The starting design is an 82-residue minibinder, modelled lying along an exposed strand of a Mub B2-like domain-containing protein from Lacticaseibacillus thailandensis.

Target: MTLTVYYYPATITVNPQTPAGDDPSQVGPQGPGTPVDPDDPDGPKYPAGVDTASLNRTATETVRFINGDTGATVAPSKTATITYHRTASVDVATGTVTYGAWETDNNTFAAVPAATKAGLTPD

Starting design: MSEEKKEKLALIIEYEYWDENGKPSEPTGTLTYEGYDLEEAEKIIEEIRKALIKNPPDFKEALKKAVKKVKKLLKKKKKKKQ

This is the structural model for those sequences.
Amino acid sequence: MTLTVYYYPATITVNPQTPAGDDPSQVGPQGPGTPVDPDDPDGPKYPAGVDTASLNRTATETVRFINGDTGATVAPSKTATITYHRTASVDVATGTVTYGAWETDNNTFAAVPAATKAGLTPD
Amino acid sequence: MSEEKKEKLALIIEYEYWDENGKPSEPTGTLTYEGYDLEEAEKIIEEIRKALIKNPPDFKEALKKAVKKVKKLLKKKKKKKQ
């Protein structure tokens, strides 16, 4: 009979995207119940709250231009997006999750060209 | 002869984001702007965007602050014209 002893970091950082390196304490998003070490299926598991949807948010902006008296559309709508992301720190022994602050890679909304500003010139 | 009124411009600005469970939320911020000046409306959009970048992810509160700031600026502009 062989005893195998697994060694785990005290904490693991779960990043909003998979990191480029091989640091076992720095991982990408994980589904709940995924073994922390795939070779130790009976060992610690990732808790809920560290998957892609938990670490990433997208805000979408839709602006509709209408005539306030008639309700008619007077210019094509504009759309834009901004993406927020955060890290999570997992305490491996307890499964406790602590989140970092929400951050964005883009300090401006992505511009979508207005198709037309259809004659709504002031005056 | 009666004075001719210009048609109002109204903007409906909606923001939507995914909740912590990965499901789409309802729109959490809606603003209606009514006015006659498209350039002014676009400035409002820019101020709201700045607030959302600065104060994620509390969209309702960021939207309220942005609207209040823009309305204050418009009142100052109106006073200076007088």

The binder's first strand pairs with the target through backbone hydrogen bonds, from binder A10, I12, E14 and E16 to target I66, R64, T62 and T60 respectively. Its first helix lies alongside, setting I45 against the target's V63 and R49 against the target's E61 and F109. The loop after that helix reaches the target's Y84 and W102. All structures and outcomes here come from computation, with no affinity measured. Each round is compared with the working design, the best one so far.

Round 1, I12L/E20I, performs about as well in silico as the starting design. On the binder's strand, L12 keeps the backbone bond and packing with the target's R64 but gives up isoleucine's contact with I66. In the following loop, E20 grazes the target's R57 and I20 only grazes its A53, while binder D19 loses its bond to R57. Neither mutation is kept.

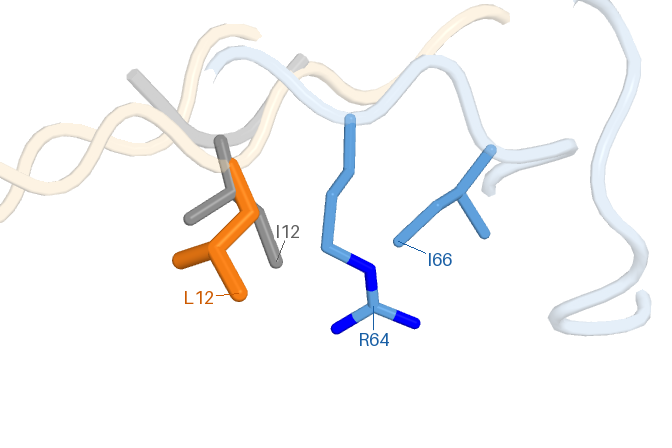
I12L is shown with target R64 and I66, with the old side chain gray, the new one orange and target residues blue. Each close-up shows one of several predicted models, with close polar atoms joined by dashes; the text goes by what most predictions agree on, which may be fewer bonds.

Round 2, I13L, leaves the prediction essentially unchanged and is set aside. The strand residue I13 packs against the target's E61 and V63. The leucine variant cannot be placed reliably on the target, so the tie is weak evidence that these two similar side chains are interchangeable.

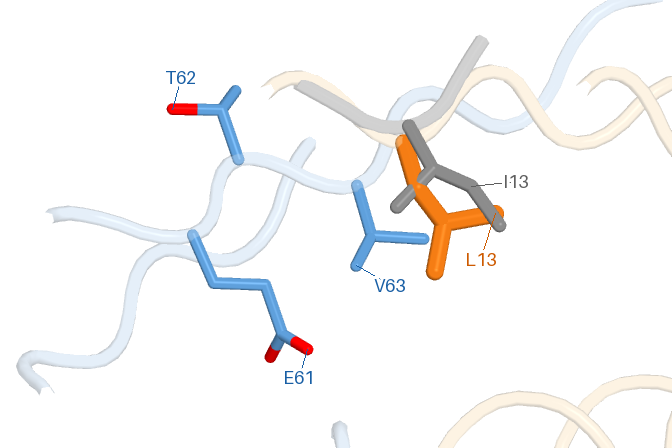
I13L is shown near target E61, T62 and V63.

Round 3, E42D/P57E, brings no predicted gain or loss. Shortening the binder's helix residue E42 removes its salt bridge to the target's K78, suggesting that this bridge is dispensable. Binder E57 rests on the target's W102 as the proline does, and contacts around binder I53 rearrange. The starting design stays.

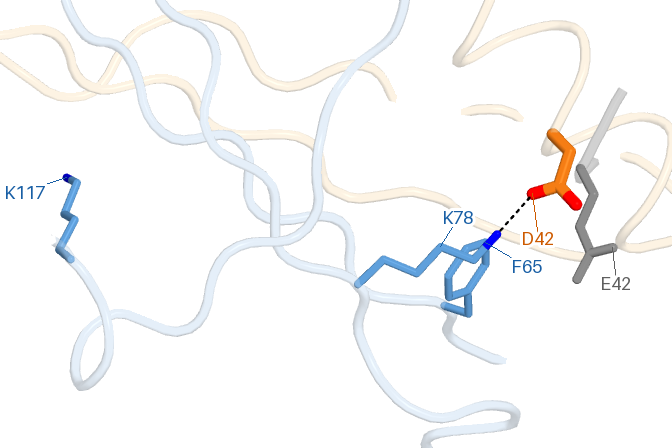
E42D is shown with target F65, K78 and K117.

Round 4, K6Q/Y17R, underperforms in silico and is dropped. The binder's K6 has no stable contact, and its strand residue Y17 only brushes the target's R57, T58 and A59. An arginine so near the target's R57 might be repelled, but the variant has no dependable pose, and either mutation could be responsible.

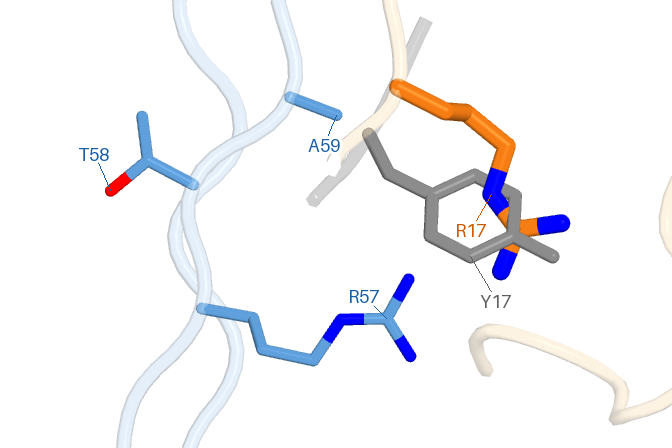
Y17R is shown beside target R57, T58 and A59.

Round 5, A10T, comes out level in silico. Threonine, generally comfortable in a strand, makes the same backbone bond and packing with the target's I66 as alanine. Further off, binder I53 loses contact with the target's N107. Alanine is retained.

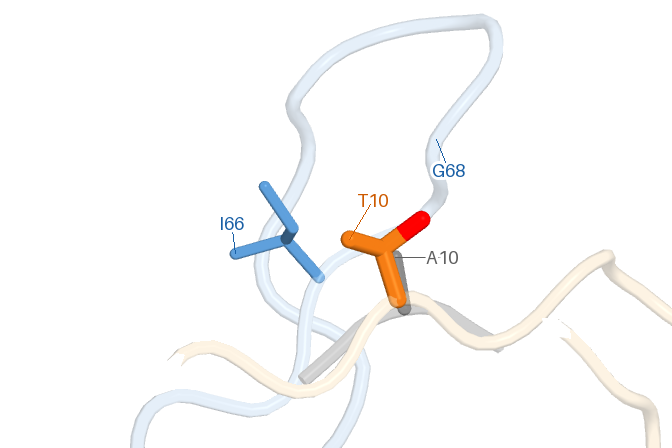
A10T is shown with target I66 and G68.

Round 6, E14P/R49Y, gives a predicted loss and is discarded. Binder E14 hydrogen-bonds through its backbone to the target's T62, and proline, which lacks an amide hydrogen, tends to disrupt such pairing. Tyrosine cannot reproduce the salt bridge from binder R49 to the target's E61. Both explanations are plausible, and no reliable pose is available to separate them.

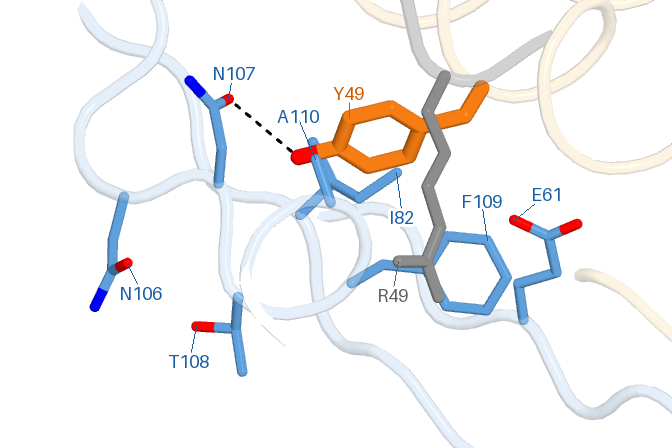
R49Y is shown among target residues including E61, I82 and F109.

Round 7, A10N, makes no appreciable difference to the prediction. Asparagine preserves the backbone bond and packing with the target's I66 and also reaches its G68. This end of the binder's strand seems to accept different side chains while the pairing holds. The mutation is not adopted.

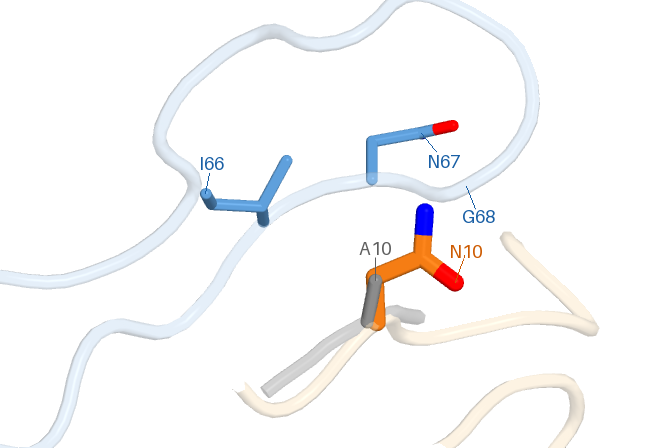
A10N is shown with target I66, N67 and G68.

Round 8, D19T, ties with the working design in silico. The binder's loop residue D19 has a backbone-mediated bond to the target's R57, whereas threonine makes no lasting contact. Binder P56 picks up the target's W102 elsewhere. The lost bond appears either minor or offset, and D19 stays.

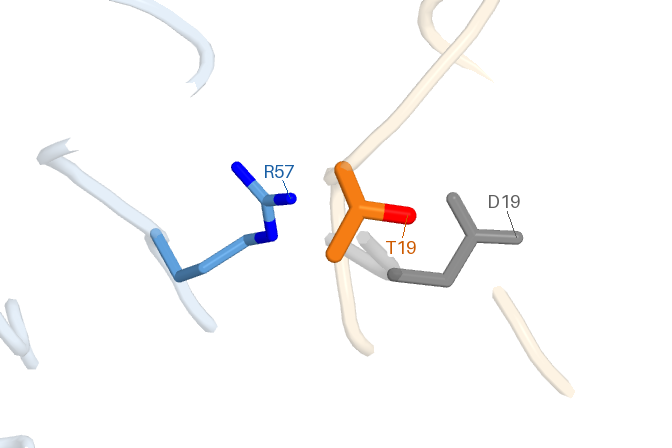
D19T is shown near target R57.

Round 9, E16N/E20G, outperforms the starting design in silico and becomes the working design. Binder N16 keeps the backbone bond to the target's T60. Where E20 only skims the target's R57, G20 forms a backbone bond with its N56, and binder D19 and N21 settle against its A53. Binder D19 loses its bond to target R57, and binder F59 leaves target A59. Glycine's freedom to bend may let the loop extend the pairing, though this round cannot divide the credit between the mutations.

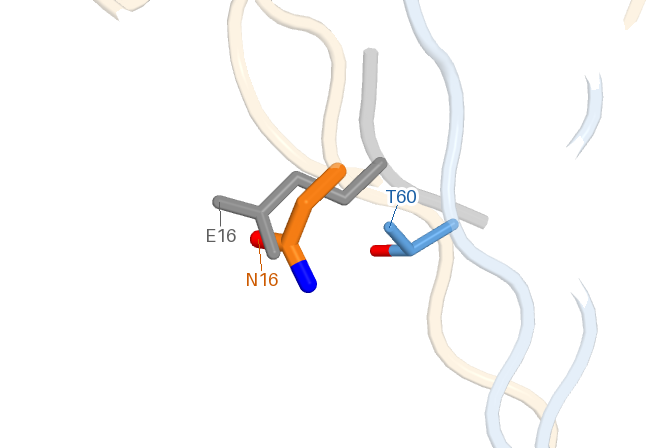
E16N is shown with target T60.

Round 10, E3S/F59D, is neutral in silico. Binder position 3 has no stable contact either way. In the second helix, aspartate gives up the packing of F59 against the target's R57 and Y84, but binder P57 takes up contact with both, which may compensate for the missing ring. The pair is not carried forward.

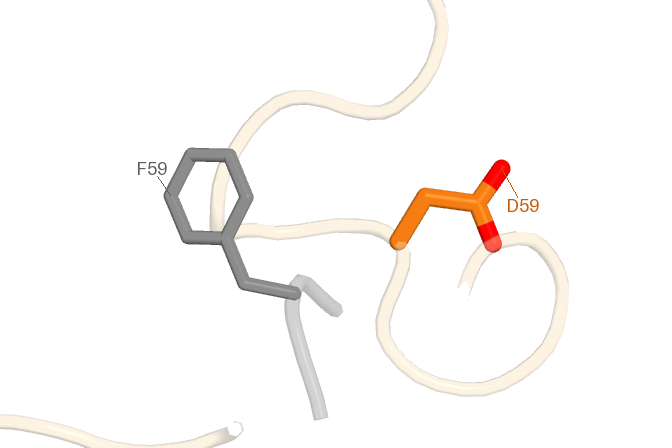
F59D is shown with the old binder laid onto the new pose and no target residue close enough to draw.

Round 11, R49K/I53R, produces a large predicted loss and is rejected. On the binder's first helix, R49 bridges to the target's E61, packs against F109 and bonds to its backbone, while I53 contacts the target's T104 and N107. Lysine keeps the charge but lacks arginine's broad hydrogen-bonding group, and I53R puts a long, charged side chain in place of a hydrophobic one. Either could matter, and the variant's placement is too uncertain to tell.

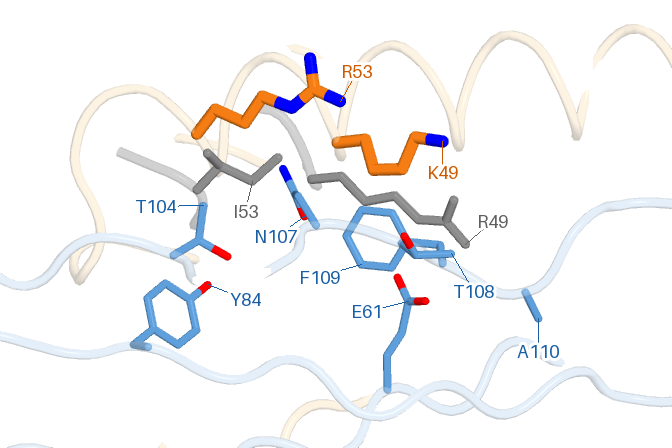
R49K and I53R are shown with target residues including E61, T104, N107 and F109.

Round 12, W18L, matches the working design in silico. Near the end of the binder's strand, leucine keeps the backbone bond to the target's T58 but loses tryptophan's packing against it. The large ring seems to contribute little here, though with no gain W18 remains.

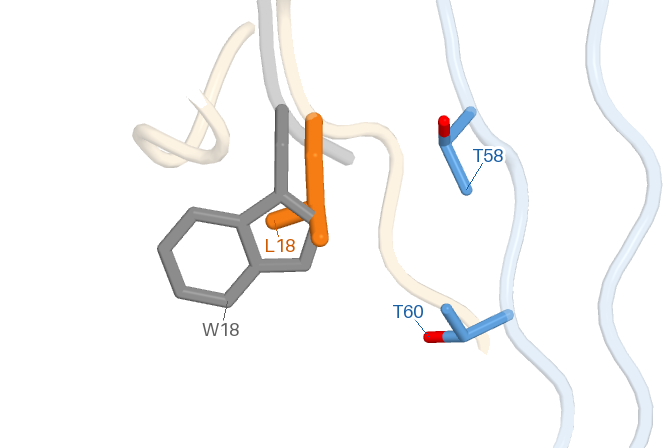
W18L is shown with target T58 and T60.

Round 13, E42N, leaves the predicted result about where it was. In the working design, this binder helix position has only a glancing contact with the target's V112, and the same holds for asparagine. As with the earlier aspartate, this suggests a peripheral site. The glutamate stays.

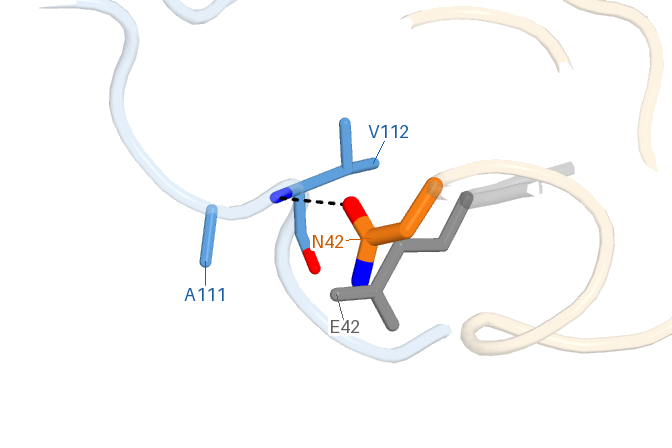
E42N is shown near target A111 and V112.

Round 14, K6R/E14N, neither outperforms nor underperforms in silico, and is not kept. Binder position 6 still has no steady partner, and binder P57 gains contact with the target's W102. Asparagine at 14 preserves the backbone bond to the target's T62, so the position appears not to need glutamate's charge. Unlike the proline tried earlier, asparagine retains an amide hydrogen for pairing.

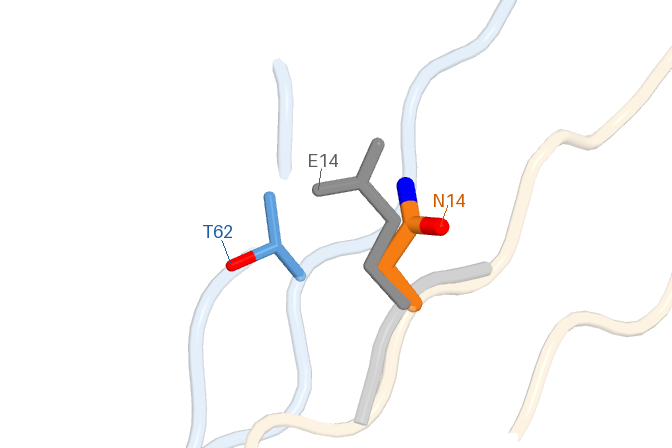
E14N is shown with target T62.

Round 15, P57G, yields a predicted gain and enters the working design. The binder's loop proline has no stable contact at this stage, and glycine merely brushes the target's R57. Binder W18 also gains packing against the target's T60. A more flexible loop might let the binder settle better, but the local contacts do not explain the gain.

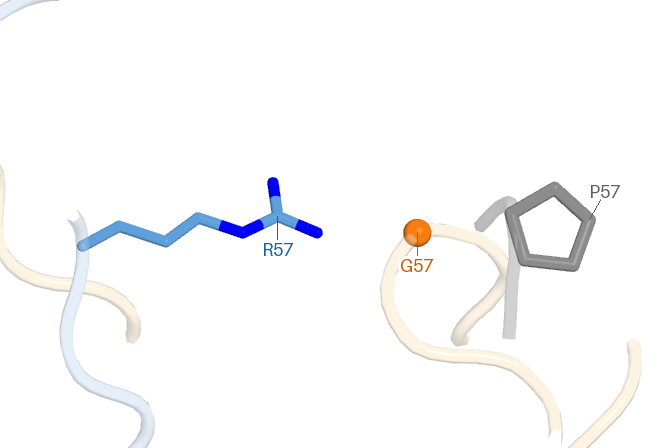
P57G is shown near target R57, with the old binder laid onto the new pose.

Round 16, A10K/W18L, outperforms the working design in silico, and both mutations are carried forward. Binder K10 keeps the backbone bond to the target's I66 and adds packing that alanine lacks in this design, probably through its long hydrocarbon stem. Binder L18 retains the backbone bond to target T58 and packing on T60, but loses tryptophan's packing on T58 and hydrogen bond to T60. Binder L52 also leaves the target's F109. The earlier tie for W18L hints that lysine is the contributor, but that was in a different background, so the gain belongs to the pair.

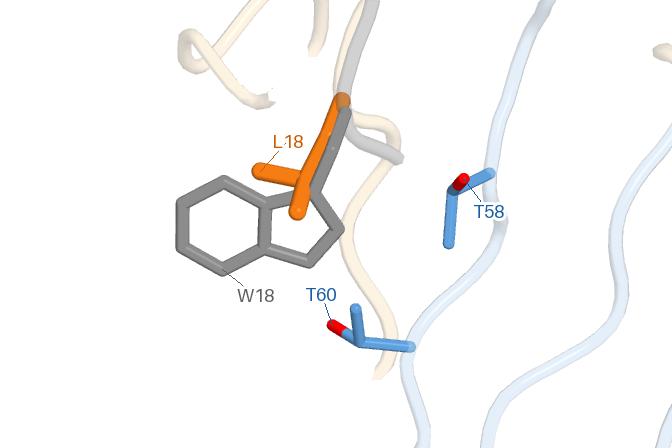
W18L is shown beside target T58 and T60.

Round 17, S25V, delivers a predicted gain and joins the working design. Serine in this binder loop has no steady contact, whereas valine packs against the target's R57. Binder Y17 gains contact with the target's Y84, while binder I13 loses the target's E61. Arginine has a nonpolar stretch below its charged tip, which plausibly suits a small hydrophobic partner.

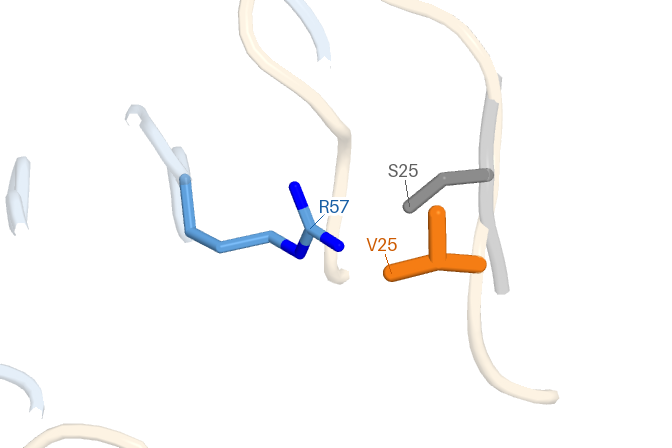
S25V is shown with target R57.

Round 18, R49N, underperforms in silico, so arginine stays. Asparagine still packs against the target's F109 and bonds to its backbone, but the salt bridge and packing with the target's E61 disappear. Binder I13 regains contact with E61 without making up the loss. This isolated mutation suggests that arginine's reach and charge matter, consistent with the losses in the paired rounds containing tyrosine or lysine here.

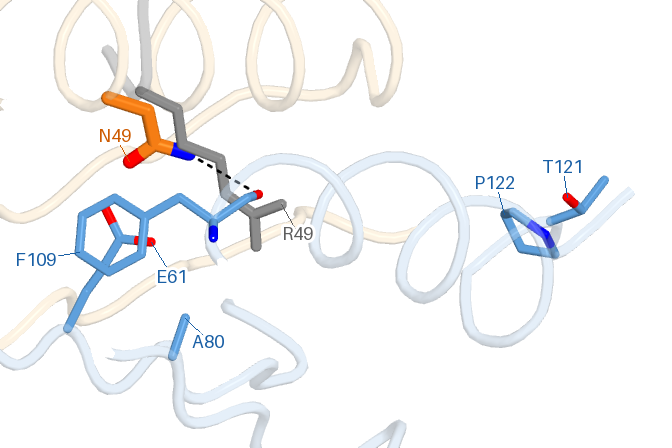
R49N is shown with target residues including E61, A80 and F109.

Round 19, G20N, incurs a large predicted loss and is not kept. The backbone bond to the target's N56 disappears, and asparagine only grazes the target's A53. Binder D19 and N21 come away from A53, and binder V25 from target R57. Glutamate and isoleucine at position 20 also lack the N56 bond, which suggests that the loop needs glycine's flexibility or small size to lie against the target.

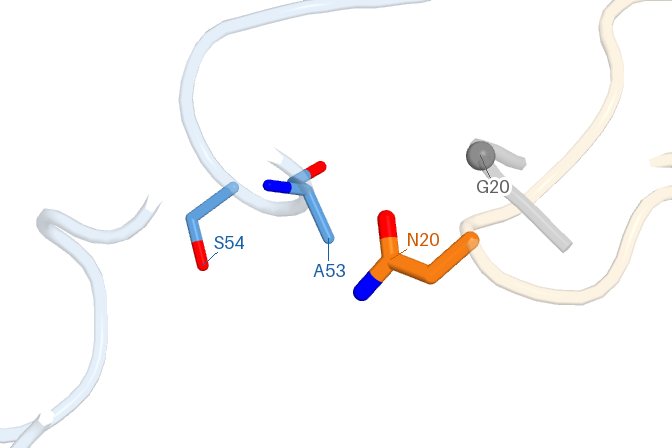
G20N is shown near target A53 and S54, with the old binder laid onto the new pose.

The best design overall carries A10K/E16N/W18L/E20G/S25V/P57G. It outperforms the starting design by a wide margin in silico, and its interface is modelled with confidence.

Final design: MSEEKKEKLKLIIEYNYLDGNGKPVEPTGTLTYEGYDLEEAEKIIEEIRKALIKNPGDFKEALKKAVKKVKKLLKKKKKKKQ

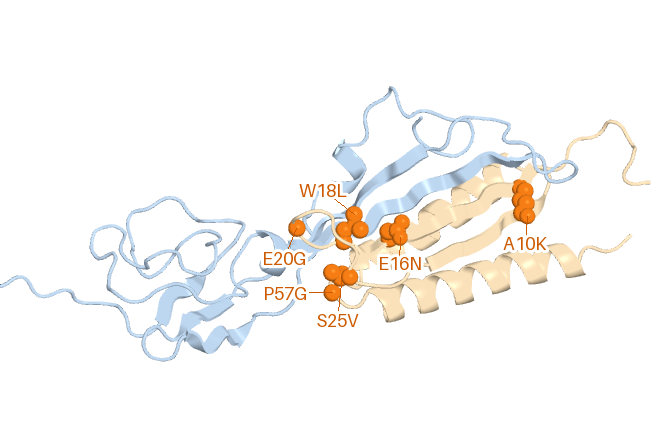
The final complex is shown with the target pale blue, the binder pale orange and side chains that differ from the start as orange spheres.

For this target, the predictions favor a binder strand that pairs along the exposed edge, with binder positions 8, 10, 12, 14, 16, 18 and 20 bonding to target G68, I66, R64, T62, T60, T58 and N56. Positions 10 to 18 in that series accept some variety of side chain, though proline is a likely hazard. Position 20 favors glycine, which appears to seat the loop against the target's A53, and position 25 favors a small hydrophobe such as valine against the target's R57.

Beside the strand, the predictions favor arginine at binder position 49, spanning the target's E61 and F109, and glycine over proline at binder position 57. The best model also keeps hydrophobic L11, I13 and I45 around the target's V63, Y17 against its Y84, and I53 against its I82 and F109, although their individual contributions are not established. Binder positions 3 and 42 seem to matter little. The clearest things to avoid are adding a side chain at position 20 and removing the arginine at 49, while arginine at binder position 17 or 53 is suspect only from paired mutations.